Designing a minibinder against alkaline-shock protein

A lone glutamate is the only acidic residue in one patch of alkaline-shock protein from Bacillota. It sits at the start of a beta strand rich in valine and isoleucine, with a loop and a helix nearby. That patch is the site for the 69-residue minibinder followed here.

The target sequence: MAVSKYYRIEEANQEIGNIEIHSQVFEVIAHNATAEIEGVSKMFESISQSIADTFNSKKHRNGVEVEFDENGLVIDVYVSIKVGYAINEVAEKIQKNIHQMIYHMTSVKTSEIYVHVVSIDFD

The starting binder: SIDLEKLTVNELKELLIMILARKGGYTLVFHKGNVIIEYDGEPVIVIPLDQPEEELAEQLREAIEIMRQ

Backbone model:
């Protein structure tokens, strides 16, 4: 079953109502924020994608998974890193850039950002 | 043969990632000041980054030895 998810942003001011953002918007932002970081080579489908939901297997092609918890968005990204780059520095830059880009574009806070390094790229 | 004592911390992370990639289902995850070995989304080994470099290197070497089995 293909499932489109929408994230509801609760507004303190009820005058403008609730805003719903399709989860794909966050996925695209996080993907771009990750891919632009120097040292990132490729992005991969999540390891759990094919196990968790057959109908949703294509949903995570961009190497990003999005959920929310009580404090905001939970983001998982799956990358390869070019050999010789300082891995902890690349991961930190990814986390900071995702947080900043999502917040600036949507006003939504990221609660957790997990950077999964799946492989090292020698190319 | 690889002499783990001669590798830098970053090279140990690179080696660990390569070992995990061959096993399948594992990733090295960076989250909240930890390096985490996960299997199918579940943490298996958690290594704090906020510690002396020698201690971090030793934990990475231990993780490599565990994962080679």
């Amino acid at each position: 079953m293909a499932v489109s998810k929408y994230y509801r942003i609760e507004e303190a001011n009820q005058e403008i109502g609730n805003i719903e953002i399709h989860s794909q918007v966050f996925e695209v932002i996080a993907h771009n924020a990750t891919a632009e970081i120097e040292g990132v080579s490729k992005m991969f489908e999540s390891i759990s994608q094919s196990i968790a939901d057959t109908f949703n297997s294509k949903k995570h092609r961009n190497g990003v998974e999005v959920e929310f918890d009580e404090n905001g968005l939970v983001i998982d990204v799956y990358v390869s890193i070019k050999v010789g780059y300082a891995i902890n520095e690349v991961a930190e830059k990814i986390q900071k850039n995702i947080h900043q880009m999502i917040y600036h574009m949507t006003s939504v806070k990221t609660s957790e950002i997990y950077v999964h390094v799946v492989s090292i790229d020698f190319d | 043969s690889i002499d783990l004592e001669k590798l830098t911390v970053n090279e140990l992370k690179e080696l660990l990632i390569m070992i995990l990639a061959r096993k399948g289902g594992y990733t090295l995850v960076f989250h909240k000041g930890n390096v985490i070995i996960e299997y199918d989304g579940e943490p298996v080994i958690v290594i704090p980054l906020d510690q002396p470099e020698e201690e971090l290197a030793e934990q990475l070497r231990e993780a490599i030895e565990i994962m080679r089995q």

Every structure and outcome below reflects a computer model's view of the interface, with nothing measured in a lab. Each trial edits the binder, beginning from the running best, and is compared with that design.

The first trial is p.Glu14Tyr/p.Thr27Leu/p.Leu28Trp. Glu14, in the binder's first helix, hydrogen-bonds to the backbone of target Gly84 and rests against target Ile120. In the binder's first strand, Thr27 hydrogen-bonds to target His116, and Leu28 pairs backbone to backbone with target Val117. With these edits, affinity will probably fall steeply. The model can no longer place the binder reliably, so the starting design stays. Two large rings may crowd the interface, though no edit can be blamed individually.

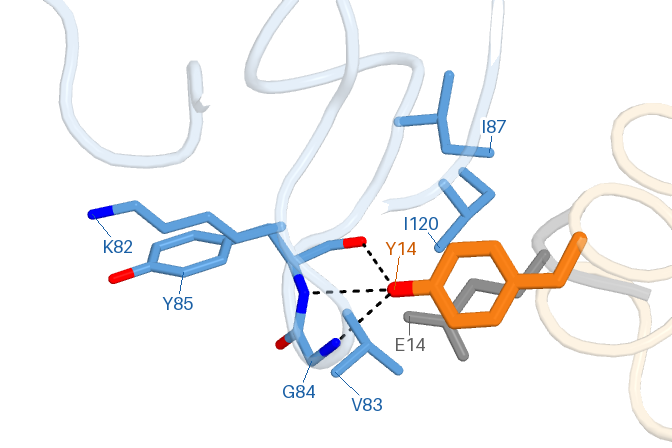
The edit p.Glu14Tyr, with the old side chain in gray, the new one in orange, and target residues including Gly84 and Ile120 in blue. Each close-up shows one of several predicted models, with close polar atoms joined by dashes; the text follows the consensus of the predictions, so the two can differ.

Next comes p.Asn10His/p.Phe30Asn/p.Lys32Leu. Asn10, in the first helix, hydrogen-bonds to the backbone of target Tyr85 and Ile87. Phe30, in the first strand, nestles among target Ile87, Asn88, Ala91 and Val117, and Lys32, in the following loop, forms a salt bridge with target Glu112. The prediction marks this set as strongly affinity-reducing, and it is dropped. No dependable binding arrangement emerges, plausibly because a well-packed ring and a charge pair vanish together.

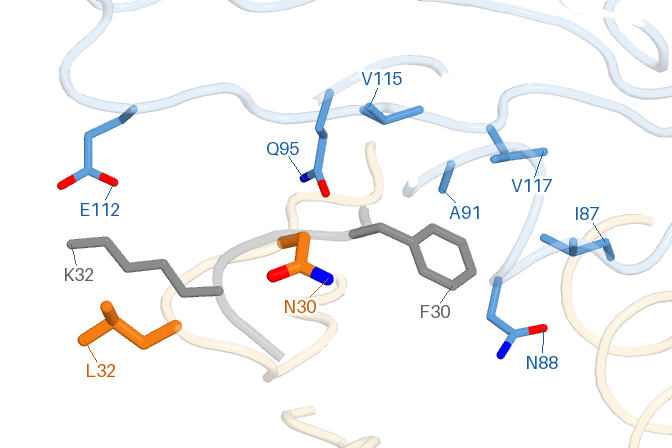
The edits p.Phe30Asn/p.Lys32Leu, laid onto the earlier design's pose, with target Ile87, Ala91, Glu112 and Val117.

The edit p.Gly24Pro changes a binder loop residue with no lasting target contact. If we introduce it, we can expect about the same binding, so the starting design remains. Proline makes no regular contact either, and the loop appears to tolerate a stiffer backbone.

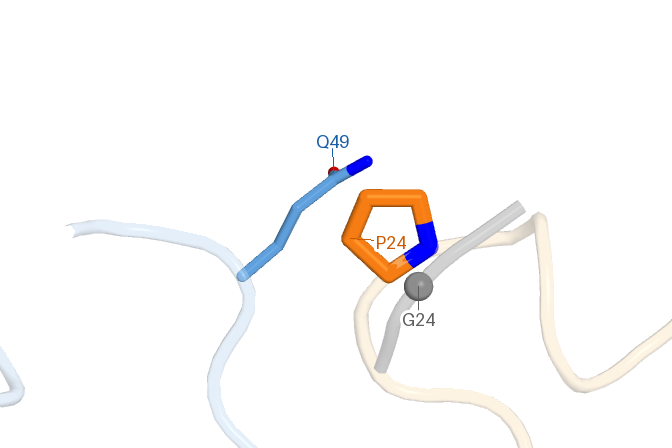
The edit p.Gly24Pro, with target Gln49.

In another binder loop, p.Asp40Tyr replaces an aspartate that only grazes target Ile51. This binder is predicted to hold the target more tightly, and it becomes the running best. Tyr40 lies against target Asp53 and hydrogen-bonds to it. A neutral hydrogen-bond donor is probably a better neighbour for that acid than another negative charge.

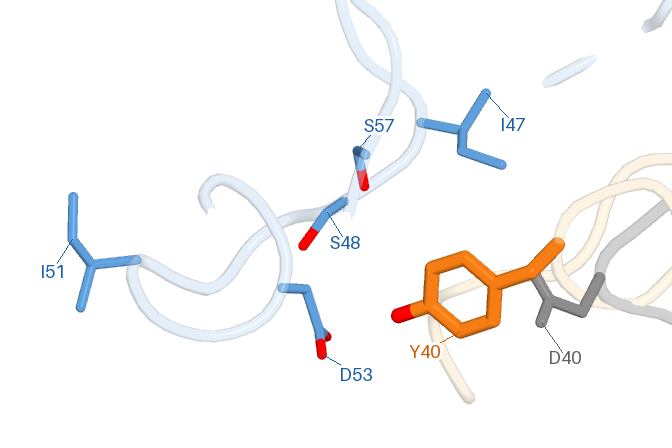
The edit p.Asp40Tyr, with target Ile47, Ile51 and Asp53.

With p.Glu14Trp we return to the helix glutamate, which now touches target Val83 as well as Ile120 and bonds to the backbone of target Gly84. The variant gives a large predicted loss of affinity and is set aside. Trp14 touches only target Val83. Binder Asn10 also loses its hydrogen bonds to the target backbone, and binder Lys13 its bond to target Asn88, suggesting that the bulky ring shifts the helix out of place.

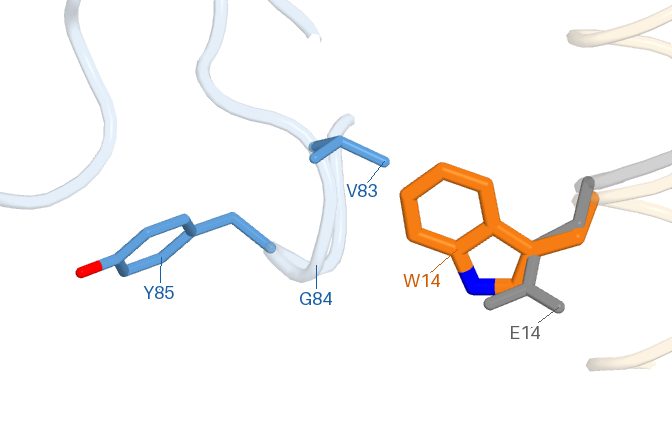
The edit p.Glu14Trp, with the old binder laid onto the new pose beside target Val83, Gly84 and Tyr85.

The edit p.Pro43Ala falls in the binder's third strand, where proline has no regular target partner. In this case affinity will probably stay put, and the running best is unchanged. Alanine finds no partner either, which likely explains the indifference.

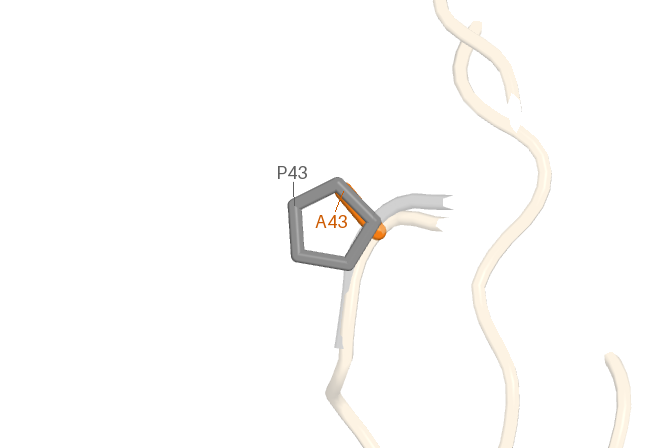
The edit p.Pro43Ala, with no target residue near enough to draw.

Back in the first strand, p.Leu28Asp changes the residue whose backbone pairs with target Val117. The computed verdict is a sharp reduction in affinity, so leucine stays. The model finds no convincing way to dock the variant. Aspartate could in principle make the same backbone bond, but it is a poor strand former and costly to shield from water, and either property might undo the pairing.

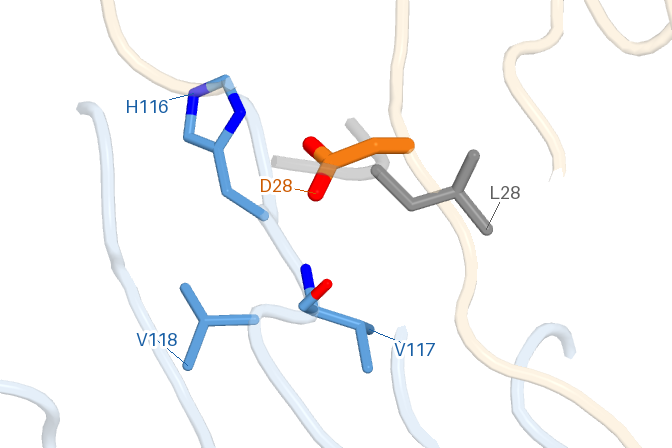
The edit p.Leu28Asp, with target His116, Val117 and Val118.

The trial p.Lys13Met/p.Ile19Val/p.Arg68Gln alters both binder helices. Lys13 hydrogen-bonds to target Asn88, while Ile19 and Arg68 have no persistent target contact. If we make these edits, we can expect tighter binding, and all three enter the running best. Met13 leans on target Ile87, as binder Asn10 and Glu14 now do too, although Glu14 leaves target Val83. A flexible, nonpolar methionine should suit an isoleucine neighbour, but its effect is not separated from those of the other edits.

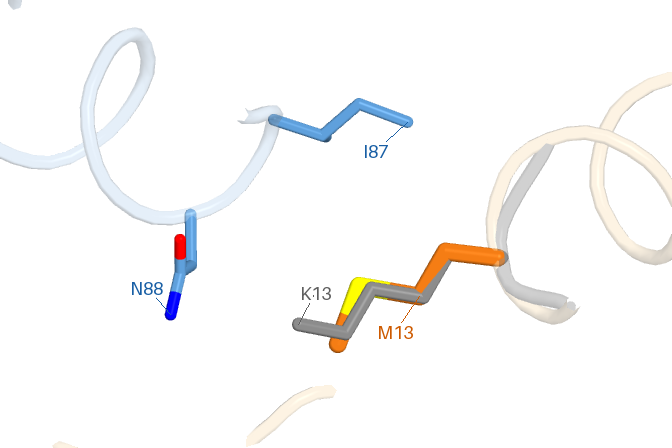
The edit p.Lys13Met, with target Ile87 and Asn88.

The edit p.Glu58Arg reverses a charge in the binder's second helix, at a position outside the interface. As modelled, this binder holds the target much as the running best does, and it is not adopted. Arg58 also leaves the target alone, so its charge probably matters little.

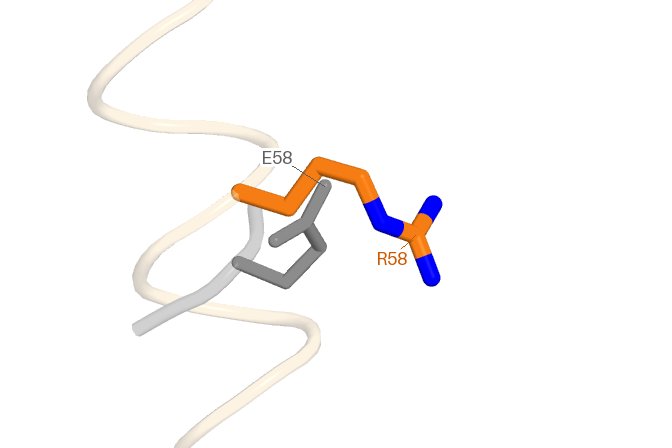
The edit p.Glu58Arg, with no target residue close enough to show.

Along the first helix comes p.Glu14Leu/p.Met18Gln/p.Ala21Gly. Glu14 bonds to the backbone of target Gly84 and touches target Ile87 and Ile120. Met18 lies against target Ile120 and Phe122, and Ala21 brushes target Val118. The variant comes out about level in predicted affinity, so the running best stands. Leu14 now touches target Ile120 and Phe122, while Gln18 only skims the latter and Gly21 has no regular contact. Leucine may be taking over methionine's hydrophobic job and offsetting what is lost.

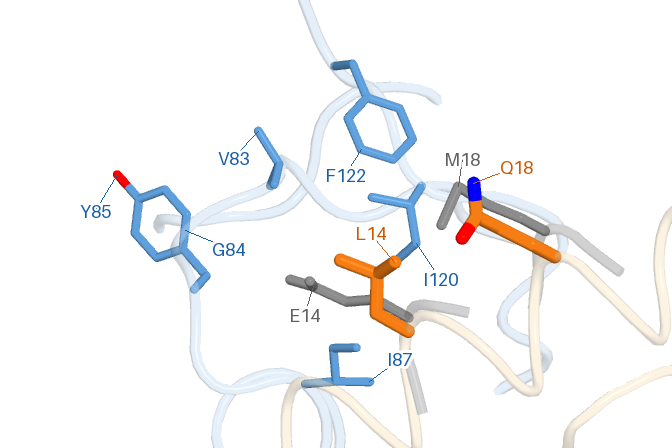
The edits p.Glu14Leu/p.Met18Gln, with target Gly84, Ile87, Ile120 and Phe122.

The same helix receives p.Asn10Tyr/p.Ile17Trp/p.Met18Ile. Asn10 bonds to the backbone of target Tyr85 and Ile87, Ile17 fits against target Ile87, Val117, Ser119 and Ile120, and Met18 meets target Ile120 and Phe122. With these edits, affinity will probably drop a long way, and none is kept. Tyr10 bonds to the backbone of target Gly84 instead, Trp17 trades target Ile87 and Val117 for Val118, and Ile18 loses its hold. Binder Glu14 and Thr27 also give up hydrogen bonds. The larger rings may keep the helix from seating as before.

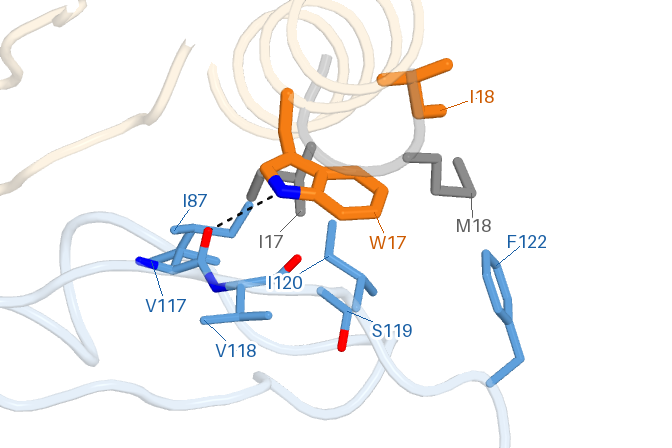
The edits p.Ile17Trp/p.Met18Ile, with target Ile87, Val117, Ile120 and Phe122.

In p.Leu15Tyr/p.Lys32Arg/p.Val35Ala, only Lys32 starts with a regular partner, through its salt bridge to target Glu112. Leu15 is in the binder's first helix and Val35 in its second strand. The prediction classes the set as affinity-enhancing, making it the running best. Arg32 keeps the salt bridge, lies along target Glu112 and adds a hydrogen bond to the backbone of target Ser111. Arginine's broad charged group can serve both partners, which may explain the gain, though Tyr15 and Ala35 could contribute without engaging the target.

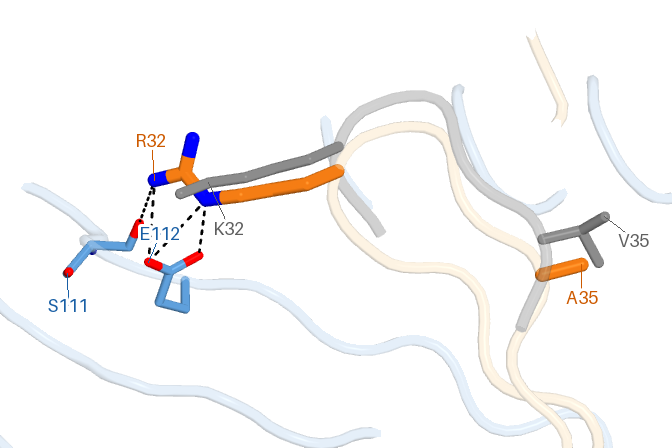
The edits p.Lys32Arg/p.Val35Ala, with target Ser111 and Glu112.

The edit p.Phe30Arg replaces the ring lodged among target Ile87, Asn88, Ala91 and Val117, on a residue whose backbone bonds to target Gln95 and Val115. If we introduce it, we can expect far looser binding, so phenylalanine stays. The modelled binder has no reliable position on the target. The likely cause is a charge forced into a largely nonpolar pocket.

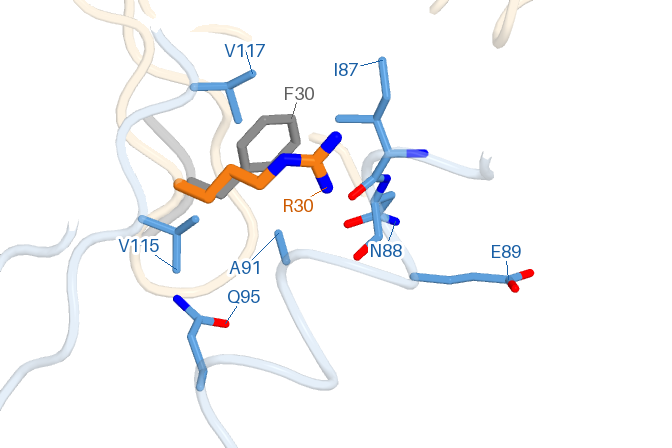
The edit p.Phe30Arg, laid onto the earlier design's pose, with target Ile87, Asn88, Ala91 and Val117.

Next is p.Ile17Val/p.Leu28Trp/p.Tyr40Gln. Ile17 reaches both target Ile87 and the target strand, and Leu28 pairs with target Val117. Tyr40, by this stage, no longer keeps a regular target contact. This binder is predicted to hold on much more loosely and is discarded. Trp28 preserves the backbone bond and Gln40 stays unengaged, but Val17 misses target Ile87, and binder Met18 slips off target Ile120. A shorter residue at 17 and a bulkier one at 28 may disturb how the binder's helix and strand fit the target together.

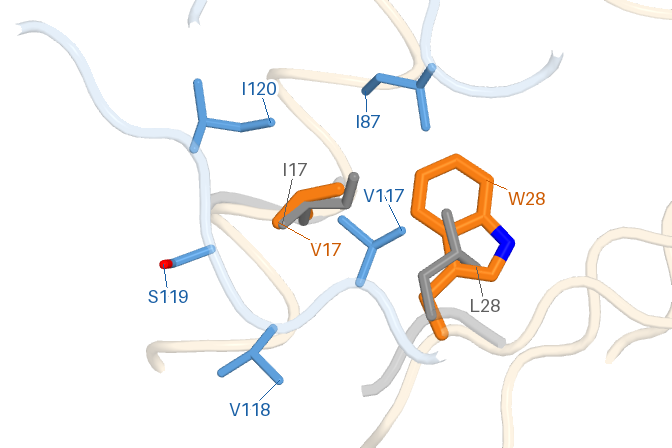
The edits p.Ile17Val/p.Leu28Trp, with target Ile87, Val117 and Ile120.

The trial p.Ile17Met/p.Val29Gln/p.His31Tyr changes that same isoleucine along with two first-strand residues. Val29 rests on target Tyr114 and His116, while His31 touches target Tyr114 and hydrogen-bonds to target Glu112. The variant shows a heavy loss of predicted affinity and goes no further. No trustworthy complex is modelled, so contacts cannot tell us which edit matters. Losing valine's compact, strand-favoring side chain is one possibility.

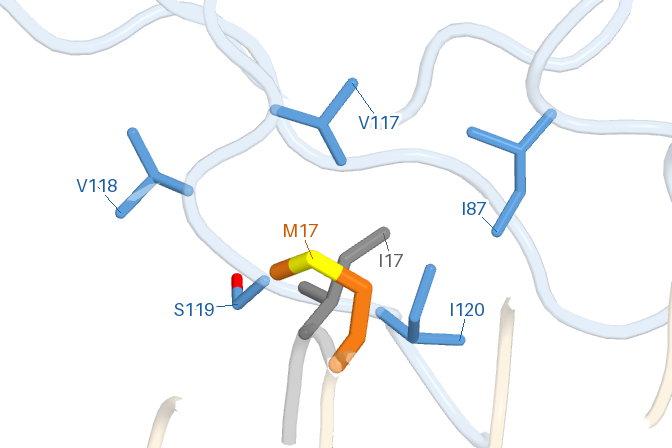
The edit p.Ile17Met, with target Ile87, Val117, Ser119 and Ile120.

With p.Met18Gln/p.Phe30Pro/p.Arg32Lys, the binder changes its methionine beside target Ile120 and Phe122, its ring beside target Ala91, and its arginine at target Glu112. Given these edits, affinity will probably plunge, and the running best is retained. The model cannot settle on a bound arrangement. Proline is the main suspect, since it lacks both the aromatic ring and the backbone NH used in strand pairing, whereas Gln18 and Lys32 have each appeared in designs that dock.

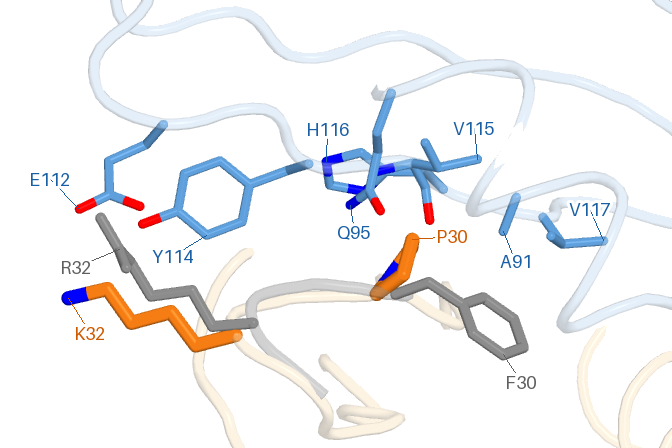
The edits p.Phe30Pro/p.Arg32Lys, laid onto the earlier design's pose, with target Ala91, Gln95, Glu112 and Val115.

The trial p.Tyr40Asp/p.Leu56Val/p.Met67Gln restores the original loop aspartate and alters the second helix. None of the old residues holds a lasting target contact. The prediction reads as roughly affinity-neutral, and the edits are not carried forward. The new residues make no lasting contact either, though packing shifts elsewhere. Tyrosine's earlier benefit may depend on the surrounding design, or the other edits may mask its removal.

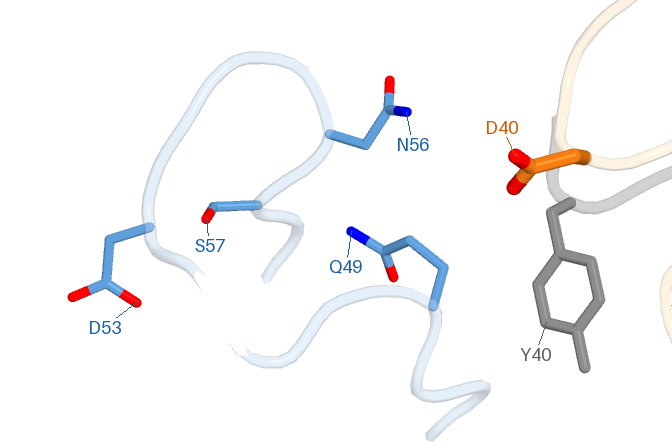
The edit p.Tyr40Asp, with target Gln49, Asp53, Asn56 and Ser57.

In p.His31Glu/p.Tyr40Asn/p.Leu49Gln, His31 starts out bonded to target Glu112 and touching target Tyr114. Of the binder loop residues, Tyr40 has no regular partner and Leu49 just grazes target Asn88. If we make these edits, we can expect looser binding, so they are left out. Asn40 and Gln49 make no new contacts. Glu31 still touches target Tyr114 but puts a negative charge close to target Glu112, making repulsion a plausible cause.

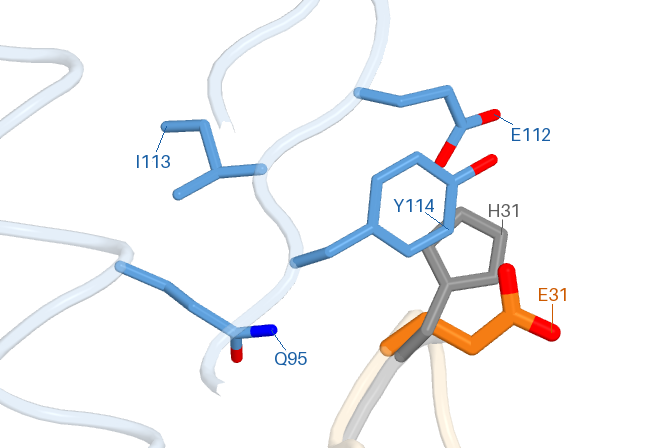
The edit p.His31Glu, with target Glu112 and Tyr114.

The best design overall combines p.Asp40Tyr, p.Lys13Met/p.Ile19Val/p.Arg68Gln and p.Leu15Tyr/p.Lys32Arg/p.Val35Ala. It is predicted to bind far better than the start, and its interface is modelled with confidence.

Its sequence: SIDLEKLTVNELMEYLIMVLARKGGYTLVFHRGNAIIEYYGEPVIVIPLDQPEEELAEQLREAIEIMQQ

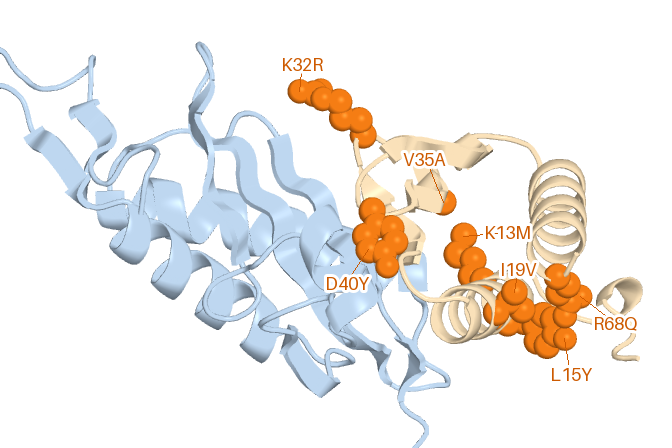
The whole final complex, with the target in pale blue, the binder in pale orange, and side chains that differ from the start as orange spheres.

Against this target, the predictions favor a binder strand that pairs with target Val115 and Val117, carrying leucine at binder position 28 and phenylalanine at 30 to fill the pocket by target Ile87 and Ala91. Binder Thr27 and Val29 cover the surface around target Tyr114 and His116. Near target Glu112, the preference appears to be for a hydrogen-bond donor at binder position 31 and a positive charge at 32, supplied here by histidine and arginine.

On the binder's helix, the favored design has Asn10 and Glu14 bonding to the target backbone, while nonpolar Met13, Ile17 and Met18 span target Ile87, Ile120 and Phe122. Leucine at 14 is tolerated in one combination, and most of these helix preferences rest on grouped edits. The predictions argue most directly against tryptophan at binder position 14, aspartate at 28 and arginine at 30. More tentatively, they also discourage large rings at 10, 17 and 28, proline in the pairing strand, and an acid facing the target's lone glutamate.